# Side-chain changes in an antibody Fv against a palladin Ig-like domain

The target, an Ig-like C2-type domain of human palladin: PHFLQAPGDLTVQEGKLCRMDCKVSGLPTPDLSWQLDGKPVRPDSAHKMLVRENGVHSLIIEPVTSRDAGIYTCIATNRAGQNSFSLELVVA

The starting antibody Fv: VH: QVQLVQSGAEVKKPGASVKVSCKAFGYISDLNPYHWVRQAPGQGLEWVGWIITLSGKTNYAQKFQGRVTMTRDTSISTAYMELSRLRSDDTAVYYCARGPDTFIALAIWGQGTMVTVSS VL: DIQMTQSPSSVSASVGDRVTIACRASESIIKLLNWYQQRPGKAPQLLIYAASSLQSGVPSRFSGSGSGTDFTLTINSLQPEDFATYYCQQNYDIPWTFGGGTKLEIK

Co-folded model of the target and the binder:
Amino acid sequence: PHFLQAPGDLTVQEGKLCRMDCKVSGLPTPDLSWQLDGKPVRPDSAHKMLVRENGVHSLIIEPVTSRDAGIYTCIATNRAGQNSFSLELVVA
Amino acid sequence: QVQLVQSGAEVKKPGASVKVSCKAFGYISDLNPYHWVRQAPGQGLEWVGWIITLSGKTNYAQKFQGRVTMTRDTSISTAYMELSRLRSDDTAVYYCARGPDTFIALAIWGQGTMVTVSS
Amino acid sequence: DIQMTQSPSSVSASVGDRVTIACRASESIIKLLNWYQQRPGKAPQLLIYAASSLQSGVPSRFSGSGSGTDFTLTINSLQPEDFATYYCQQNYDIPWTFGGGTKLEIK
Repeated sequence: PHFLQAPGDLTVQEGKLCRMDCKVSGLPTPDLSWQLDGKPVRPDSAHKMLVRENGVHSLIIEPVTSRDAGIYTCIATNRAGQNSFSLELVVA
Repeated sequence: QVQLVQSGAEVKKPGASVKVSCKAFGYISDLNPYHWVRQAPGQGLEWVGWIITLSGKTNYAQKFQGRVTMTRDTSISTAYMELSRLRSDDTAVYYCARGPDTFIALAIWGQGTMVTVSS
Repeated sequence: DIQMTQSPSSVSASVGDRVTIACRASESIIKLLNWYQQRPGKAPQLLIYAASSLQSGVPSRFSGSGSGTDFTLTINSLQPEDFATYYCQQNYDIPWTFGGGTKLEIK
């Protein structure tokens, strides 16, 4: 899999919305895993993972808290291989 | 290419502490953690924990919580693992390791540091 | 913690044989499973990442498969240098955990 677009480092004010969009290609369609500091990000009312059109995937965090700060890694995996990107989220 | 070079072998008495260093040569992103893995003689591999280079945040396997401290000095590209209140069953080879990418497989390993705990 | 169970713990085989080593995770780790080879007195070396992808420089006689909880390392046509200990390891969640190892011995 290949990331055609990936977000860079972000700074977001506490209480606001954070959106991380990436575009991934590859066949078979890759599975994506989002991690914060090496731990899986679990979906809940404040953390939503969306699969959009044309290989676009989103992690949406609202409201952002200080617990959301750290290094986010998105790992895309299929039988042809694995790829990832990382970014730092700073909560102001 | 990237290399990890560790400090030399240590012999310690029970109750002492040991601090092992791991110096990185070549470029690896500071988002990439240093991992520490140990192996007692004749035994398997055991993950001790990691330190995220950029933030200094650590995560330790529960077995070592309270006895291990991991630090790093980014100015000299060096990570450290200190293990306190040593016991004979802490005798092991201690490896540092890193992946080429963040939080992925450990492709780069140090040569290992033998720590022997004996009276 | 995610437990990784390897089997067998040891296997005796001859040069030229095909060997299969199993690794089972206590919960789904999707494909975030790596295999390492360790020769006596040496640091581990990465063989396979993402369950089935060969690390650069690893001979094609090594292959990996699996997803979810059940994973397999296969070595086709064993060579003398393949007699070593093999470990699986998950990188899905912290703490990272290794299987107990499989020692491959010459018969």

The site spanned a strand surface, including Gln35, Ile71, Ile75 and Gln82 through Ser86, and a loop carrying Asp37, Gly38, Lys39 and Pro40. Target residues have no prefix, while H: and L: mark the antibody's heavy and light chains, each numbered sequentially. All structures and binding effects described here were computed rather than measured. Each trial mutated the current lead, initially the starting Fv.

## 1. L:Y92I

The computed result for L:Y92I was weaker binding. In CDR-L3, L:Tyr92 had rested against Pro40 and hydrogen-bonded through its backbone to Gln35. Isoleucine could not be placed reliably, so it is only an inference that the aromatic ring suited the proline better. The starting Fv remained the current lead.

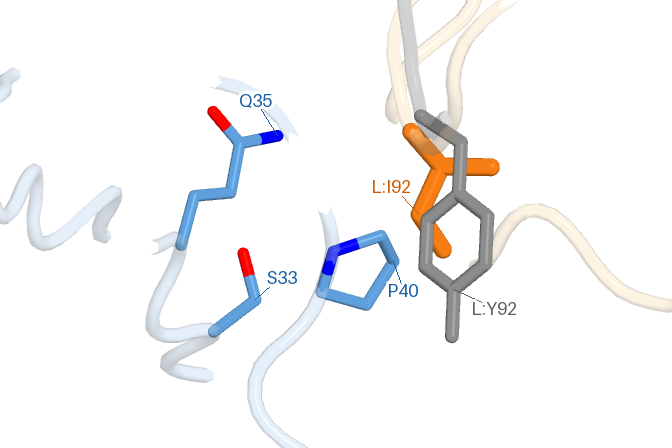
L:Y92I beside Ser33, Gln35 and Pro40, with the old side chain gray, the new one orange and target residues blue. These views use one predicted model apiece and draw its polar contacts as dashes; only those that persist from model to model count as bonds in the text.

## 2. H:F103I

Predicted affinity after H:F103I turned out far higher. In CDR-H3, H:Phe103 had lain against Asp37 and Gly38, whereas isoleucine only grazed Gln82 and Ser84. The gains came elsewhere: the backbones of H:Asp101 and H:Thr102 formed hydrogen bonds with Ser84, and H:Leu54 met Glu88. Removing the bulky ring may have let the loop settle along the target strand. This variant became the current lead.

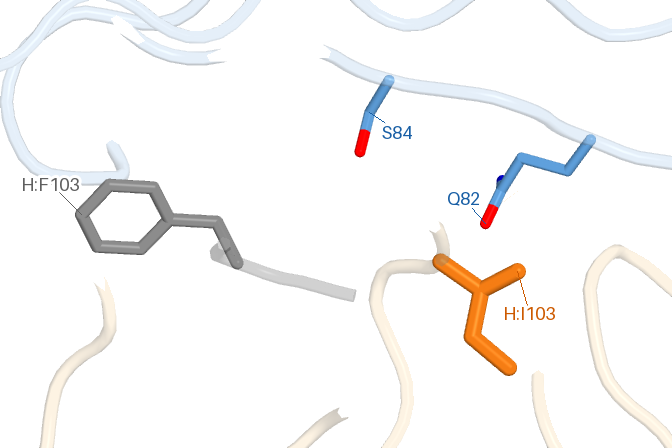
H:F103I near Gln82 and Ser84, with the old binder laid onto the new pose.

## 3. L:S53R

Set against the current lead, the L:S53R variant was a weaker predicted binder. L:Ser53 in CDR-L2 had skimmed Arg79, Ala80 and Gly81. Arginine pressed against Ala80 and Gly81 and hydrogen-bonded to the Ala80 backbone. The cost of immobilizing a long side chain, or of placing positive charge near Arg79, may have outweighed those contacts. Serine stayed.

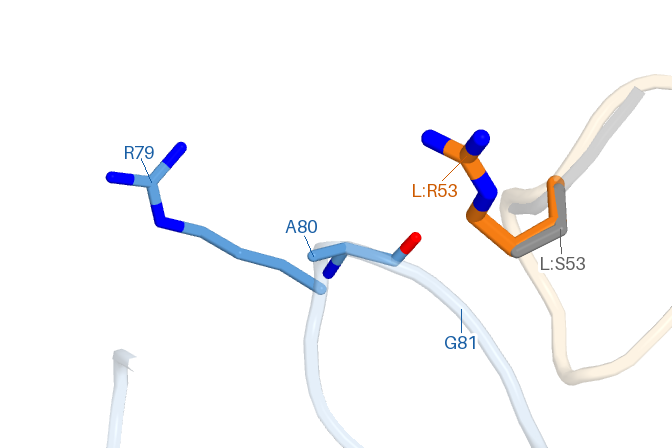
L:S53R with Arg79, Ala80 and Gly81.

## 4. L:K31G

The prediction flagged L:K31G as possibly neutral for affinity. L:Lys31 in CDR-L1 had leaned on Thr77, while glycine made no lasting contact. Elsewhere, H:Leu31 gained contact with Leu87. The lysine's contribution was apparently small or offset, and the mutation was not kept.

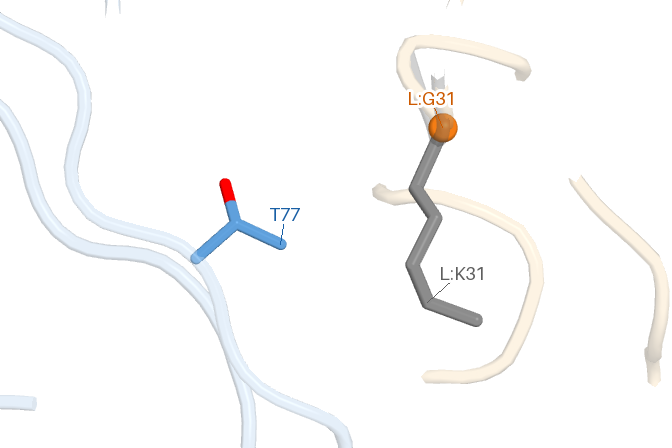
L:K31G beside Thr77.

## 5. H:L54F

For H:L54F, the computation gave weaker binding. Both leucine and phenylalanine at this CDR-H2 position sat against Glu88, so the contacts did not explain the loss. A rigid ring may have fitted less comfortably than the smaller aliphatic side chain. Leucine was retained.

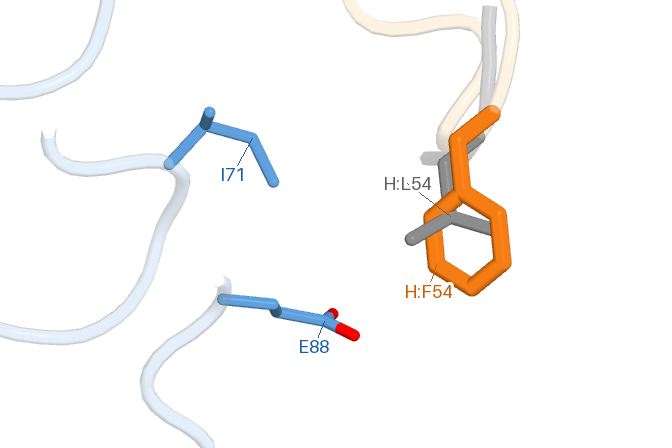
H:L54F with Ile71 and Glu88.

## 6. L:N91S

Modelled affinity following L:N91S was far lower. L:Asn91 in CDR-L3 had hydrogen-bonded through its backbone to Gln35, and the serine variant yielded no dependable binding geometry. Serine has the same backbone groups, so the asparagine side chain may have mattered indirectly, by supporting the loop. The current lead stood.

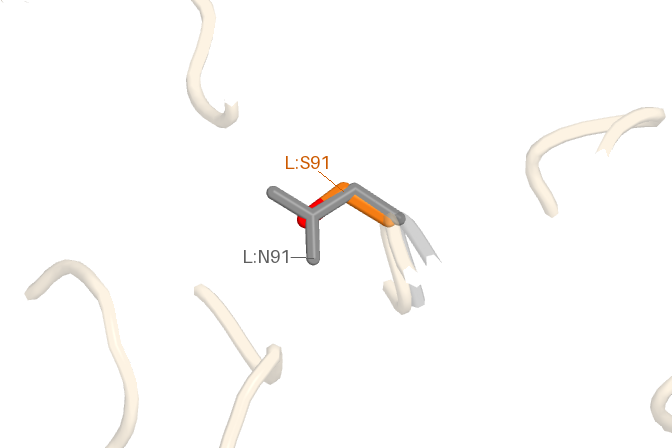
Close-up of L:N91S, with no target residue near enough to be drawn.

## 7. H:S55I

The H:S55I variant was predicted to bind more strongly than the current lead. H:Ser55 in CDR-H2 had made no persistent contact, but isoleucine reached Ile71, plausibly burying more of that hydrophobic side chain. Nearby, H:Lys57 lost its hydrogen bond to the Ala69 backbone and settled against Asp37, while L:Ile94 gained a backbone-to-backbone hydrogen bond with Gly38. The mutation was carried forward alongside H:F103I.

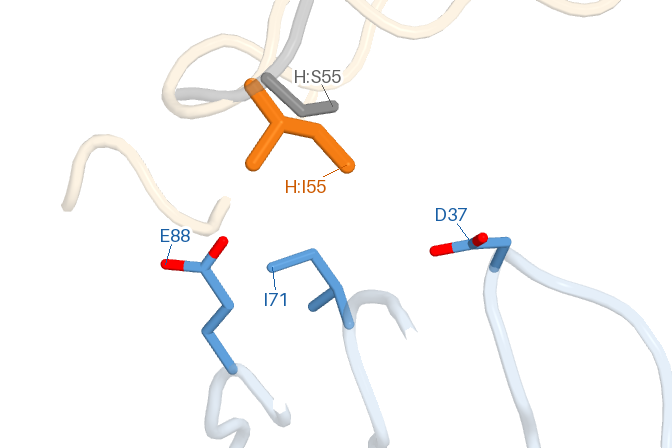
H:S55I among Asp37, Ile71 and Glu88.

## 8. L:N91S

Applied to the updated lead, L:N91S was flagged for a large predicted loss of affinity. Asparagine's backbone had again been bonded to Gln35, and again serine could not be positioned with confidence. The added packing in CDR-H2 evidently did not compensate, and the mutation was dropped.

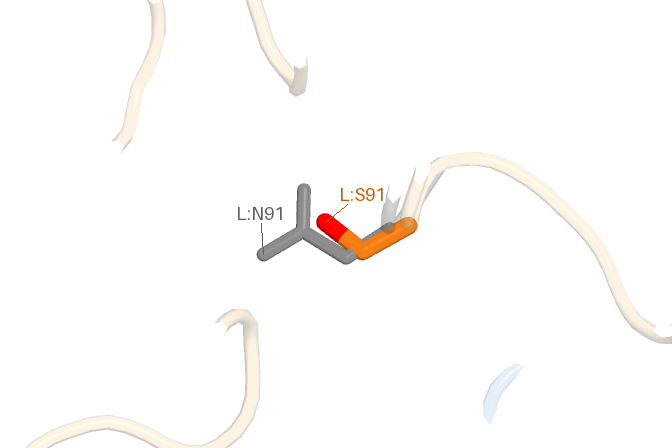
The L:N91S site, with no target residue within drawing distance.

## 9. H:G99R

Computation gave tighter binding for H:G99R. H:Gly99 in CDR-H3 had no stable contact with the target, whereas arginine hydrogen-bonded to Ser86. Its length probably let it carry a hydrogen-bond donor across a gap that glycine left open. L:Lys31 lost its contact with Thr77, which trial 4 had suggested was dispensable. The mutation joined H:F103I and H:S55I in the current lead.

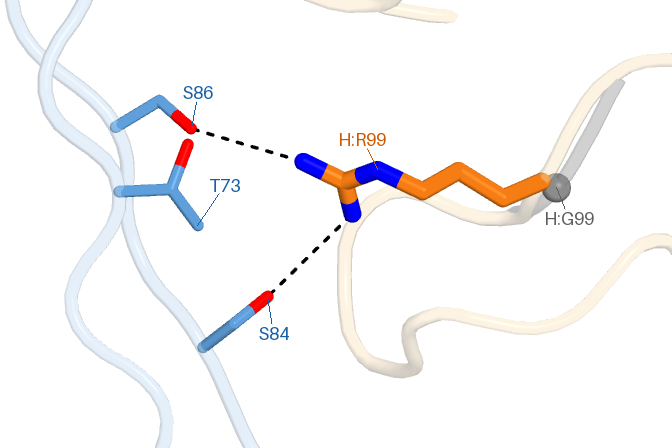
H:G99R with Thr73, Ser84 and Ser86.

## 10. L:Y49P

Predicted affinity after L:Y49P came out about the same. The framework residue L:Tyr49 had lain against Gln82. Proline gave up that contact, while L:Lys31 regained Thr77. The tyrosine's packing therefore seemed nonessential, but replacing it offered no advantage and the current lead was kept.

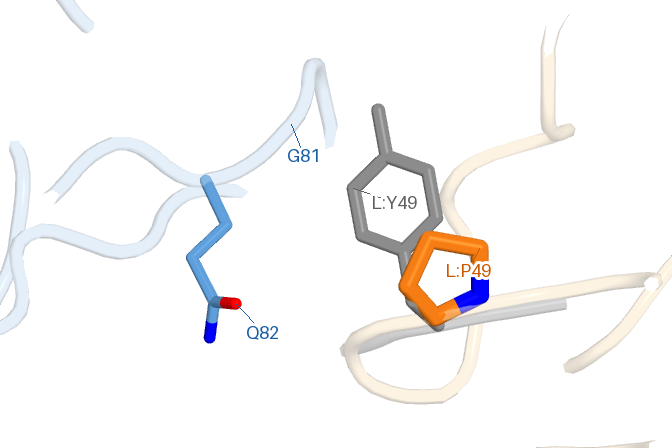
L:Y49P near Gly81 and Gln82.

## 11. L:N91H

Compared with the current lead, the L:N91H variant was modelled as a roughly equivalent binder. Histidine preserved the backbone hydrogen bond to Gln35, suggesting that it could support CDR-L3 where serine could not. Contacts of H:Ile52 with Ile71 and L:Leu32 with Ile75 disappeared, as did the L:Ile94 backbone bond to Gly38, without an evident net cost. Asparagine stayed.

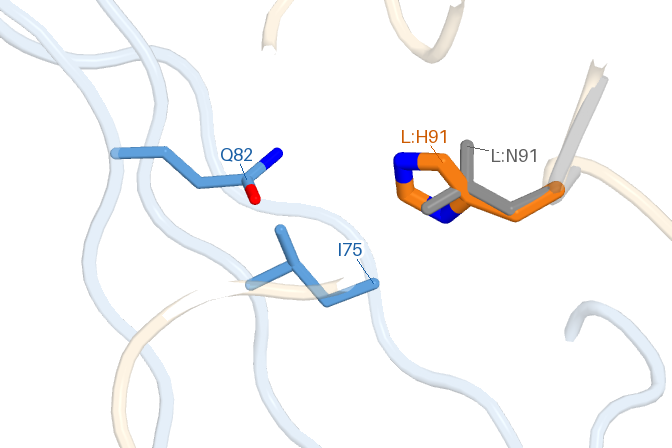
L:N91H with Ile75 and Gln82.

## 12. H:W50N

The prediction for H:W50N pointed to a loss of affinity. H:Trp50 in CDR-H2 had covered Asp37 and Gly38, while asparagine held no steady contact. L:Ile94 also lost its backbone hydrogen bonds to Gly38 and Lys39. Glycine leaves the main chain exposed to a broad ring, and tryptophan may thereby have held this target loop against both antibody chains. It was retained.

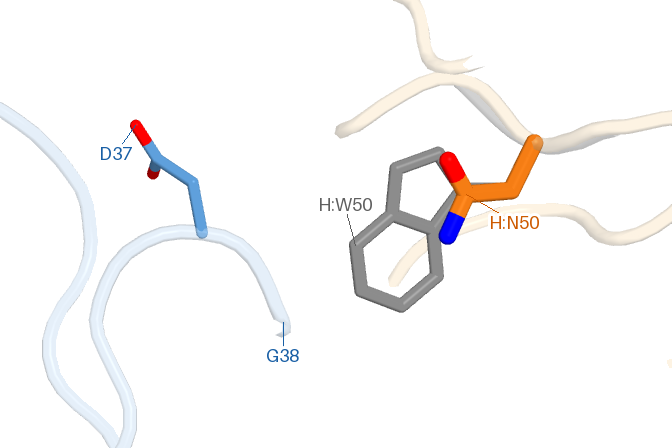
H:W50N beside Asp37 and Gly38.

## 13. L:I30R

Much weaker binding was computed for L:I30R. L:Ile30 in CDR-L1 had only brushed Ser33. With arginine, the antibody shifted on the target and the new side chain lightly touched Glu88 instead. H:Ile52 left Ile71, H:Leu54 left Glu88, and H:Arg99 lost its hydrogen bond to Ser86. The damage probably came from this wider rearrangement, and the mutation was discarded.

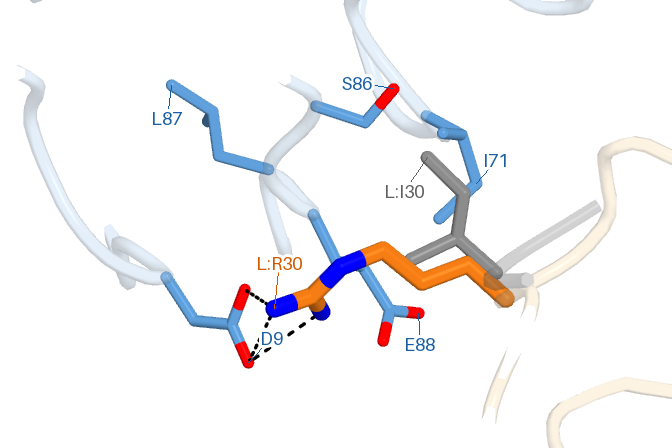
L:I30R with Asp9, Ile71, Ser86, Leu87 and Glu88, the old binder superimposed on the new pose.

## 14. H:L31I

Expected affinity following H:L31I was essentially unchanged. Both isomers at this CDR-H1 position nestled against Ile71, Ser86 and Leu87, although H:Leu54 lost contact with Glu88 in the variant. The largely hydrophobic patch appeared to accept either branching pattern. The current lead kept leucine.

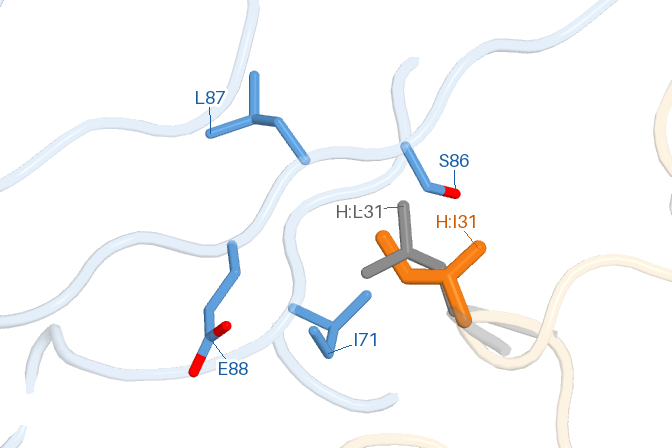
H:L31I among Ile71, Ser86, Leu87 and Glu88.

## 15. H:I104T

The H:I104T variant was predicted to bind about as well as the current lead. Threonine preserved this CDR-H3 residue's packing against Ile75 and its backbone hydrogen bond to Gln82, and added a side-chain bond to Gln82. A hydroxyl must give up water to bond at an interface, which may explain the lack of net gain. Isoleucine stayed.

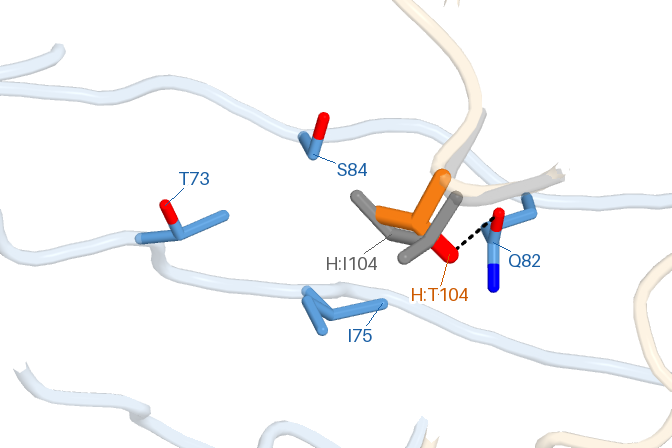
H:I104T with Thr73, Ile75, Gln82 and Ser84.

## 16. H:D101E

H:D101E was flagged as making little difference to predicted affinity. Aspartate and glutamate both bonded to Ser84 through the CDR-H3 backbone, and neighbouring H:Thr102 gained contact with Asn83. With the charge preserved and the bond made by the main chain, extra length apparently mattered little. The mutation was not carried forward.

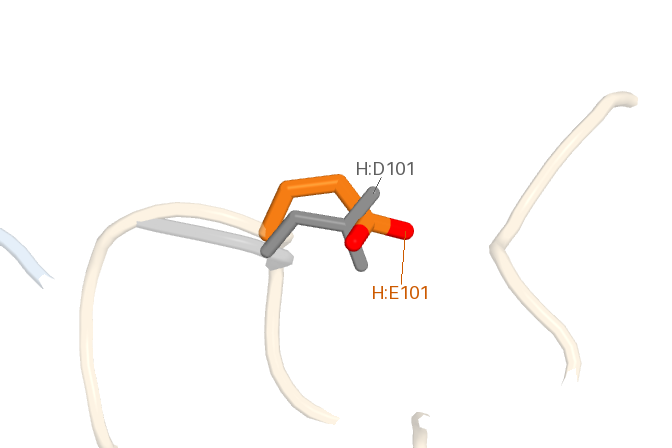
Close-up of H:D101E, with no target residue close enough to appear.

## 17. L:I30E

Computed binding for L:I30E was about unaltered. Like isoleucine, glutamate made only glancing contact with Ser33. This CDR-L1 position thus tolerated a charged residue, suggesting that arginine's effect in trial 13 arose from its positive charge or greater reach rather than from removing isoleucine. The current lead stood.

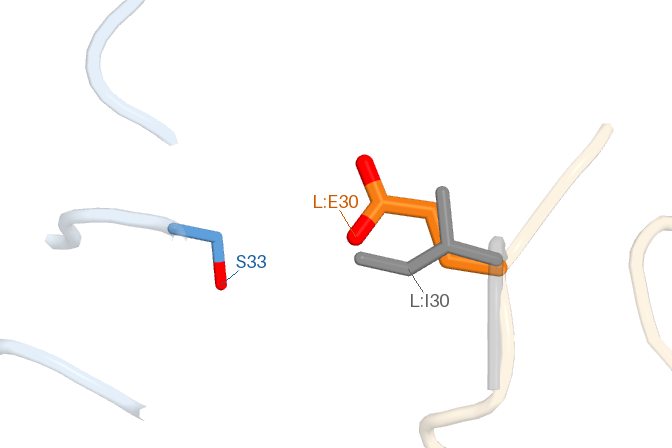
L:I30E beside Ser33.

## 18. L:N91T

Modelled affinity after L:N91T turned out much the same. Threonine maintained the backbone hydrogen bond to Gln35, while H:Ile104 gained packing against Gln82 and L:Ile94 lost its backbone bond to Lys39. Asparagine, histidine and threonine are all larger than serine, so some minimum bulk may have been needed to support CDR-L3. The mutation was not adopted.

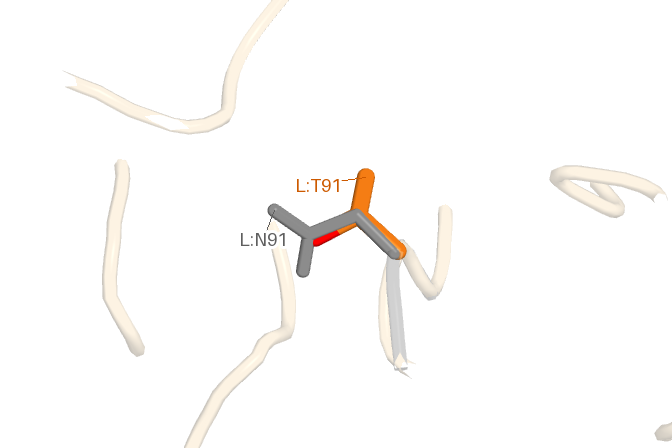
The L:N91T site, with no target residue near enough to show.

## The resulting design

The best design combined H:F103I, H:S55I and H:G99R. It was predicted to bind far better than the starting Fv, and its interface was modelled with confidence.

Its sequence: VH: QVQLVQSGAEVKKPGASVKVSCKAFGYISDLNPYHWVRQAPGQGLEWVGWIITLIGKTNYAQKFQGRVTMTRDTSISTAYMELSRLRSDDTAVYYCARRPDTIIALAIWGQGTMVTVSS VL: DIQMTQSPSSVSASVGDRVTIACRASESIIKLLNWYQQRPGKAPQLLIYAASSLQSGVPSRFSGSGSGTDFTLTINSLQPEDFATYYCQQNYDIPWTFGGGTKLEIK

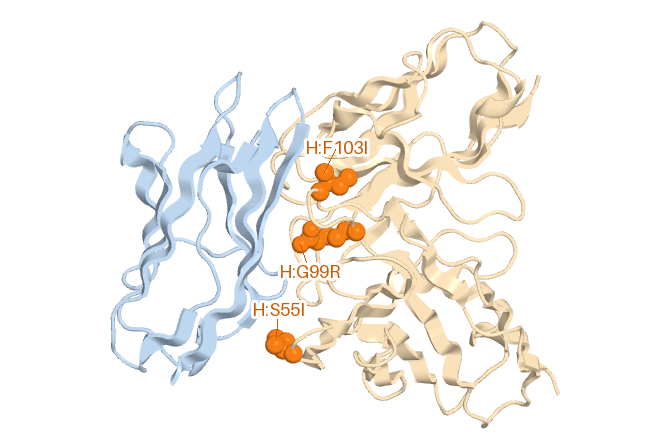
The whole complex, with the target pale blue, the antibody pale orange and side chains that differ from the start as orange spheres.

## What this target wants from a binder

Around Ile71 and Glu88, the predictions favored aliphatic side chains: leucine or isoleucine at H:31, leucine at H:54 and isoleucine at H:55. Along Gln82 to Ser86, they favored a CDR-H3 close enough for backbone hydrogen bonds, with isoleucine at H:103 and arginine at H:99 reaching Ser86.

At the Asp37 to Pro40 loop, they favored keeping the aromatic rings of H:Trp50 and L:Tyr92. Salt bridges from H:Lys57 to Asp37 and from L:Asp93 to Lys39 accompanied these, though no trial tested them. At L:91, whose backbone bonded to Gln35, asparagine, histidine and threonine served about equally.

The predictions disfavored serine at L:91, phenylalanine at H:54 or H:103, and arginine at the lightly engaged positions L:30 and L:53. An added contact was not enough by itself, and each side chain had to be judged together with its effect on the rest of the interface.